User: The target is holo-ACP synthase from Flavobacteriales.

Target sequence: MISVGNDIEEVSRFRRLLEIKPQMLQRIFSQYEWEYSLSKNQAQTLAGIWCAKEAVVKAVFNIKTIDVLDVQIQHHKSGAPYVFDILHFEMFANFEFSISISHTKNYATAICIVQKLF

Starting minibinder sequence: QRFYSDAAGSLAYILVVILVNLKDGNAKIAGVSKEELEQKLLDANDAYEETGDESILEPFEEIYKKARARKISQ

A model of the two together, with the target as the first chain:
């Protein structure tokens, strides 16, 4: 079984929230994700991580309904993103998630491919 | 715990989901302009942080549900 999800978001929405209410955004990202974003272009980075979470949610929608808050994204030393965990959903232990994140100044996007392992 | 899939969750998550996806359609549900809806969401966050009153969420629940349904169907 192979399933796919994607998402696209306006970076400006995240930039505005960072400017006026950063604590609102801080509550919906893990501490790891938040701290990772601090050394980067934060609005682009958070928009990208959000897109990755949404792409995961869409990719598994026909398998199990999950929420964005259930998904944690981390990065390898190379900078490549990956799905670190899906909270409370051990059923996904037998699945492989592959994600990719891209952004421009104005948009972030992500894709997720999920495959069941044998 | 899971946020808002089937139960009340963090008020901040609901407000952020709406703010990130803010569109004319969301504003129409609320009967205001996009700018007015944004301010209402920010004020609701401030009020929740001061009081802990989850009933502040009630005016935004329908908007949130429609925003989530729209996102999934894209």
């Amino acid at each position: 079984m192979i399933s796919v999800g994607n998402d696209i978001e306006e970076v400006s929405r995240f930039r505005r929230l960072l400017e006026i209410k950063p604590q609102m955004l801080q509550r919906i990202f893990s501490q790891y994700e938040w701290e990772y974003s601090l050394s980067k272009n934060q609005a682009q980075t958070l928009a990208g991580i959000w897109c990755a979470k949404e792409a995961v949610v869409k990719a598994v929608f026909n398998i199990k309904t999950i929420d964005v808050l259930d998904v944690q994204i981390q990065h390898h030393k190379s900078g490549a993103p990956y799905v670190f965990d899906i909270l409370h959903f051990e059923m996904f232990a037998n699945f492989e998630f592959s994600i990719s994140i891209s952004h421009t100044k104005n948009y972030a996007t992500a894709i997720c491919i999920v495959q069941k392992l044998f | 715990q899971r946020f808002y899939s089937d139960a009340a969750g963090s008020l901040a998550y609901i407000l952020v989901v709406i703010l990130v996806n803010l569109k004319d359609g969301n504003a129409k549900i609320a009967g205001v302009s996009k700018e007015e809806l944004e301010q209402k969401l920010l004020d609701a966050n401030d009020a929740y942080e001061e009081t802990g009153d989850e009933s502040i969420l009630e005016p935004f629940e329908e908007i949130y549900k429609k925003a989530r349904a729209r996102k999934i169907s894209q």

All structures and binding effects here are computed predictions, not measurements.

Do the substitutions V16M and D46E render the binder less effective at binding the target?

Reply: Yes, it is predicted to be far less effective. In the binder's first helix, V16 rests against target M24, L25 and I28. The longer methionine leaves M24 and reaches target F14, L17 and W50. In the second helix, D46E gives up a salt bridge to target K21, and binder E49 also loses its bridge to target R27. Either substitution could be responsible, and neither is kept.

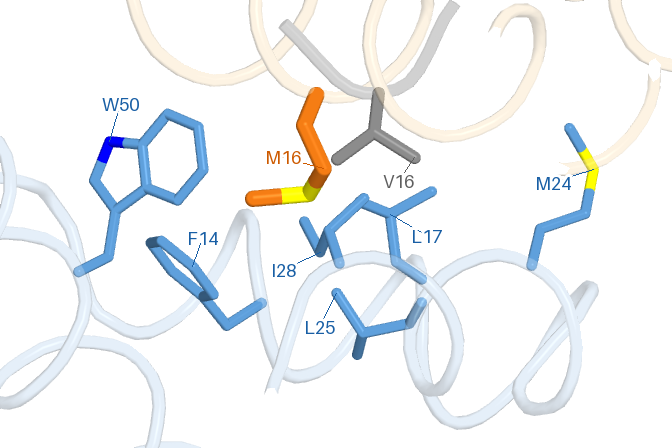
V16M among target F14, L17, M24, L25, I28 and W50, with the old side chain gray, the new one orange and target residues blue. Dashes in these pictures mark polar contacts in a single prediction; only those that persist from model to model count as bonds in the text.

User: Is the starting binder improved by V16T and N21S?

Reply: It appears so in the model. Threonine is close to valine in size and keeps the packing with target M24, L25 and I28, while adding a hydrogen bond to the M24 backbone. Binder position 21 goes from grazing target E9 to grazing target R13, W50 and E54. The new bond may explain the gain, though the substitutions are not separated. This becomes the parent sequence for the next step.

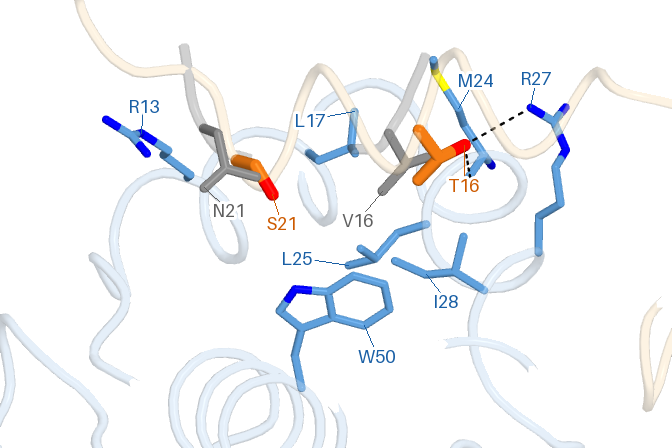
V16T and N21S with target R13, M24, L25, I28 and W50.

User: Rate A12Y with T16M: helps, hurts, or neutral?

Reply: It hurts predicted binding. In the first helix, binder Y12 keeps alanine's contact with target R27 and adds a hydrogen bond, but binder N45 loses its own bond to that arginine. T16M removes the bond to the target M24 backbone and the packing with target L25, suggesting that methionine suits this site less well. The parent sequence stays.

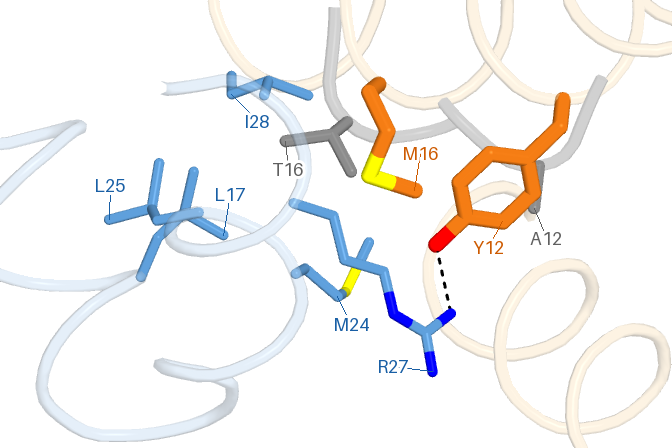
T16M and A12Y beside target M24, L25, R27 and I28.

User: Do Y4R and E38D make the binder less effective?

Reply: No, it is predicted to be about equally effective. Binder loop residue Y4 lies against target S30 and hydrogen-bonds to target Q72, whereas arginine only brushes Q72. In the second helix, E38D moves a salt bridge from target R16 to R13, perhaps an even trade. Neither is carried forward.

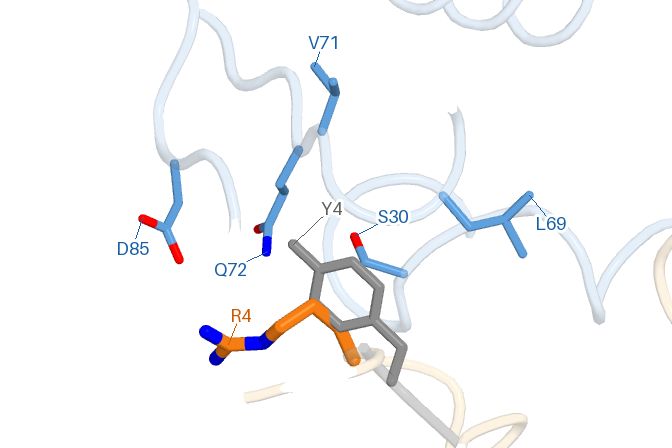
Y4R near target S30, L69 and Q72.

User: Is the binder improved by A12V and L15R?

Reply: It appears not; predicted binding worsens sharply. Binder position 12 still packs against target R27. L15R replaces a first-helix leucine that skims target M24 with a positive charge near R27, and binder N45 loses its hydrogen bond to R27. Repulsion between the arginines is a plausible cause. The parent sequence is unchanged.

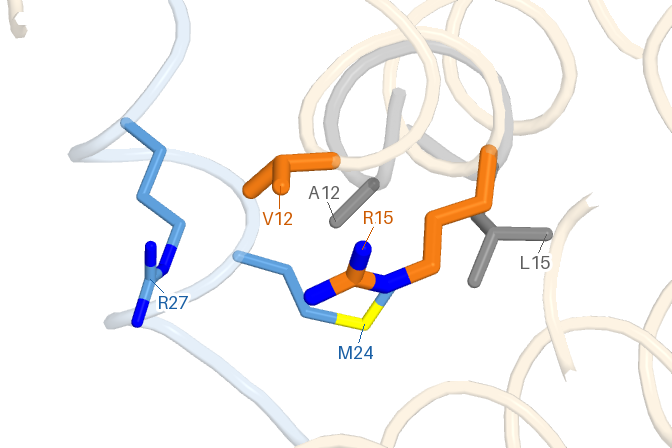
L15R and A12V beside target M24 and R27.

User: How do K23I and V32I rate: helpful, harmful, or neutral?

Reply: Helpful, by prediction. Binder K23, in the first helix, makes only glancing contact with target I8 and R13. Isoleucine packs against R13, and may suit it by meeting the arginine's hydrocarbon stem without a competing positive charge. Binder loop position 32 has no stable target contact before or after. Meanwhile, binder S21 gains hydrogen bonds to target E9 and W50, although binder V20 loses packing with target I28 and W50. Both substitutions join the parent sequence.

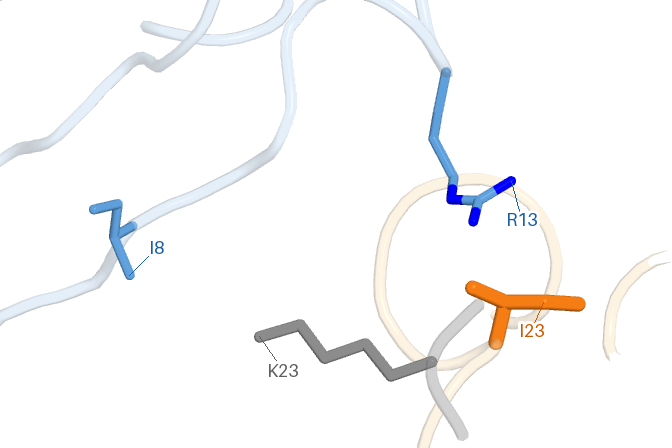
K23I with target I8 and R13.

User: Do F3W and L15H render the binder less effective?

Reply: Yes, less effective in the model. Binder loop residue F3 lies against target D70, Q72 and L87, while tryptophan meets Q72 and D85. Binder H15 only skims target M24, as leucine does. These contacts do not clearly explain the decline, and the pair is dropped.

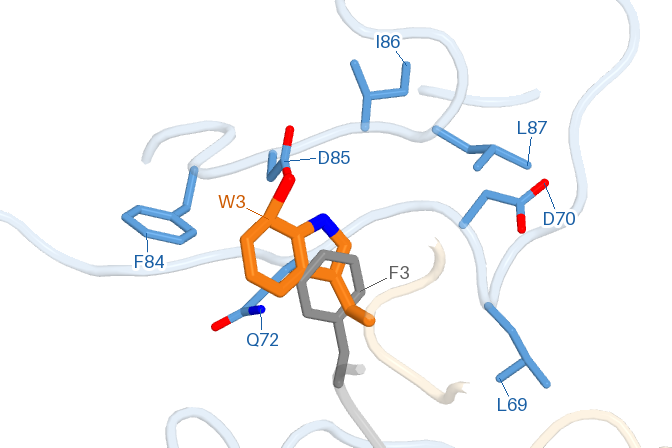
F3W near target D70, Q72, D85 and L87.

User: Do F3K and E38Q improve the binder?

Reply: It appears not; predicted binding hardly changes. Binder K3 retains contact with target L87, loses target Q72 and forms a salt bridge with target D70. E38Q removes the charge that pairs with target R16. The gain and loss may cancel, or both may matter little. The parent sequence stands.

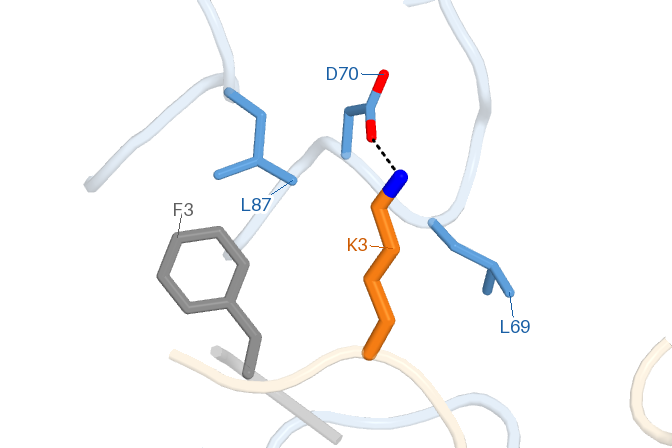
F3K near target L69, D70 and L87, with the old binder laid onto the new pose.

User: Rate T16I with R68N: helps, hurts, or neutral?

Reply: It hurts predicted binding badly. Isoleucine still packs with target M24, L25 and I28 and adds R27, but has no hydroxyl for the M24 backbone. In the third helix, R68N loses a salt bridge to target E54 and packing with target V68. Binder S21 also loses its hydrogen bonds. Lost polar pairing probably matters, but the blame cannot be divided. Neither substitution is kept.

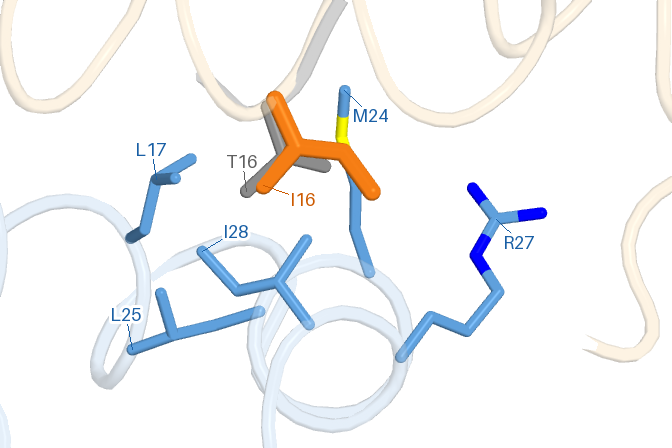
T16I among target M24, L25, R27 and I28.

User: Is the binder less effective with G25A and I63E?

Reply: No, it is predicted to be more effective. Neither position holds a contact with the target before or after, so contacts do not explain this. Alanine may steady the first helix, since it favors helices more than glycine does, and glutamate may suit the third helix's surface, but both ideas are conjecture. The pair enters the parent sequence.

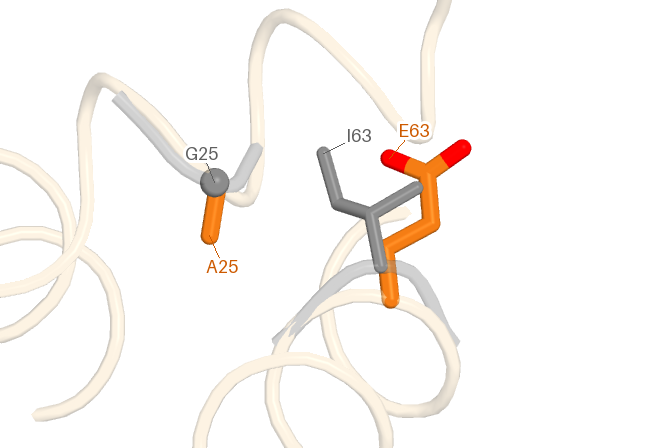
G25A and I63E, with no target residue close enough to be drawn.

User: Is this binder improved by A8S and N45S?

Reply: It appears not; modelled binding is about the same. Binder loop position 8 has no lasting target contact either way. In the second helix, N45S keeps the packing with target M24 but loses the hydrogen bond to target R27, as does the backbone of binder A12. Those bonds seem dispensable here. The parent sequence stays.

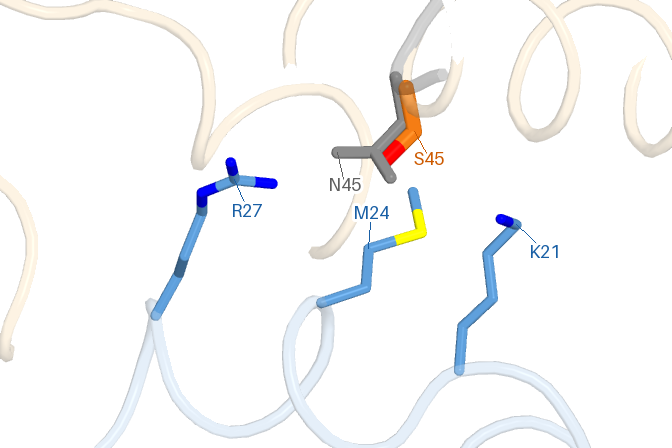
N45S beside target K21, M24 and R27.

User: Do A12V and N45D help, hurt, or make no difference?

Reply: They are predicted to be neutral. Binder D45 stays against target M24 and replaces a hydrogen bond to target R27 with salt bridges to target K21 and R27. Binder V12 still touches R27 but loses the backbone hydrogen bond. The new bridges may only repay that loss and the cost of shedding water. Neither substitution is retained.

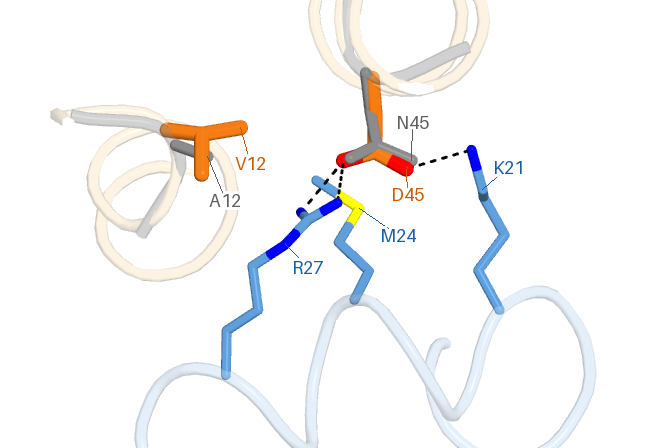
N45D and A12V with target K21, M24 and R27.

User: Do Y13T and E38D render the binder less effective?

Reply: No, about equally effective, by prediction. In the first helix, threonine meets target R27 and L69 as tyrosine does, so the ring seems unnecessary. Binder D38 preserves the salt bridge to target R16, although binder I23 slips off target R13. The parent sequence is unchanged.

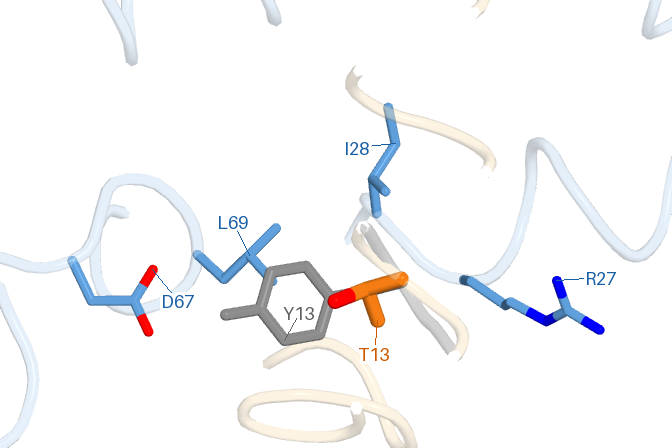
Y13T near target R27, I28, D67 and L69.

User: Is the binder improved by S21G and I23E?

Reply: It appears not; predicted binding is far worse. Glycine loses serine's hydrogen bond to target E9 and its packing with target W50, and may also loosen the helix. Glutamate loses isoleucine's packing with target R13 and forms no salt bridge in return. Binder D24 loses its bridge to R13 as well. Both substitutions could contribute, and both are discarded.

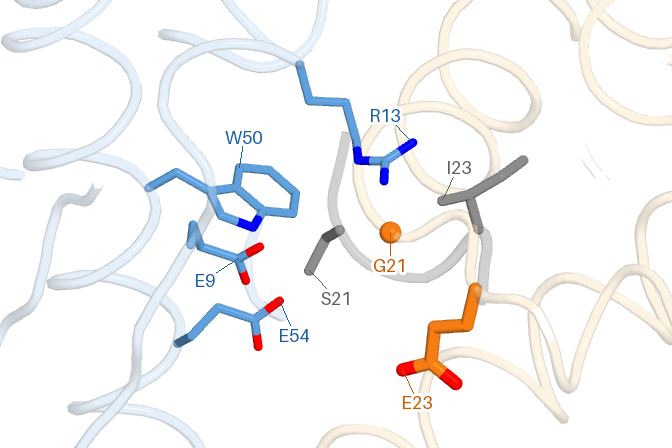
S21G and I23E with target E9, R13, W50 and E54.

User: Rate F3W with Y4F: helps, hurts, or neutral?

Reply: Neutral, in the model. In the current parent sequence, F3 rests on target S30, while Y4 meets target I28, F29 and L69 and hydrogen-bonds to target K53. Binder W3 makes only light contacts and F4 holds none, suggesting that this loop contributes little. The pair is not kept.

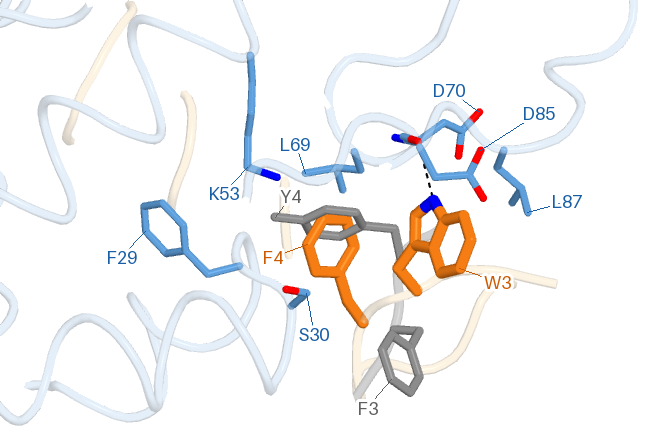
Y4F and F3W near target F29, S30, K53, L69 and D70.

User: Do F3I and L15R make the binder less effective?

Reply: Yes, predicted binding is weaker. Binder I3 keeps the contact with target S30 and adds F29, while binder R15, like leucine, only grazes target M24. Binder Y4 loses target F29, and binder A12 loses its packing and backbone bond with target R27. Every step replacing binder L15 fares worse, which casts suspicion on L15R, but no close charge clash appears here, so repulsion cannot be the whole explanation. The parent sequence stays.

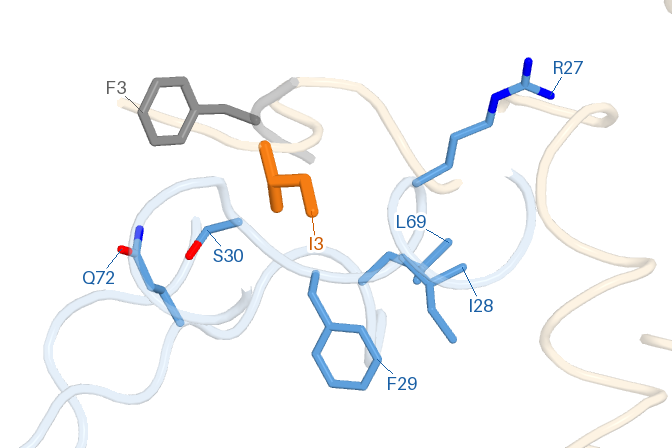
F3I near target R27, F29, S30 and L69.

User: Which design is best overall?

Reply: The one carrying V16T, N21S, K23I, G25A, V32I and I63E. It is predicted to bind far better than the start, with a confidently modelled interface.

Final sequence: QRFYSDAAGSLAYILTVILVSLIDANAKIAGISKEELEQKLLDANDAYEETGDESILEPFEEEYKKARARKISQ

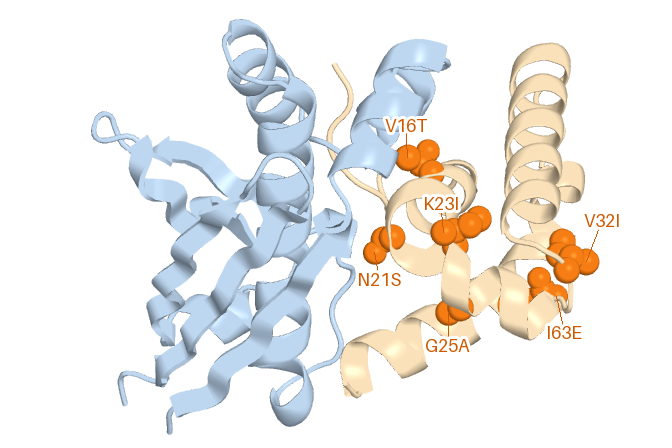
The final complex, with the target pale blue, the binder pale orange and side chains that differ from the start as orange spheres.

User: What does this target want from a binder?

Reply: The predictions favor a first helix that combines nonpolar packing with small hydroxyl side chains. Binder V17, L19 and V20 cover target W50, L17, M24 and F14. Threonine at binder position 16 bonds to the target M24 backbone, serine at 21 pairs with target E9, and isoleucine at 23 lies against target R13. Around these, binder D46 and E49 pair with target K21 and R27, binder R68 and K71 with target E54, and K71 also with target D7 and E9.

The predictions also favor keeping binder L15, A25 and E63, despite little or no target contact. Binder positions 4, 8, 13, 38 and 45 tolerate the substitutions tried, and an extra salt bridge does not guarantee a gain.

They disfavor methionine or isoleucine at binder position 16, arginine or histidine at 15, and S21G with I23E. Because every step changes a pair of residues, these single-position preferences remain inferences.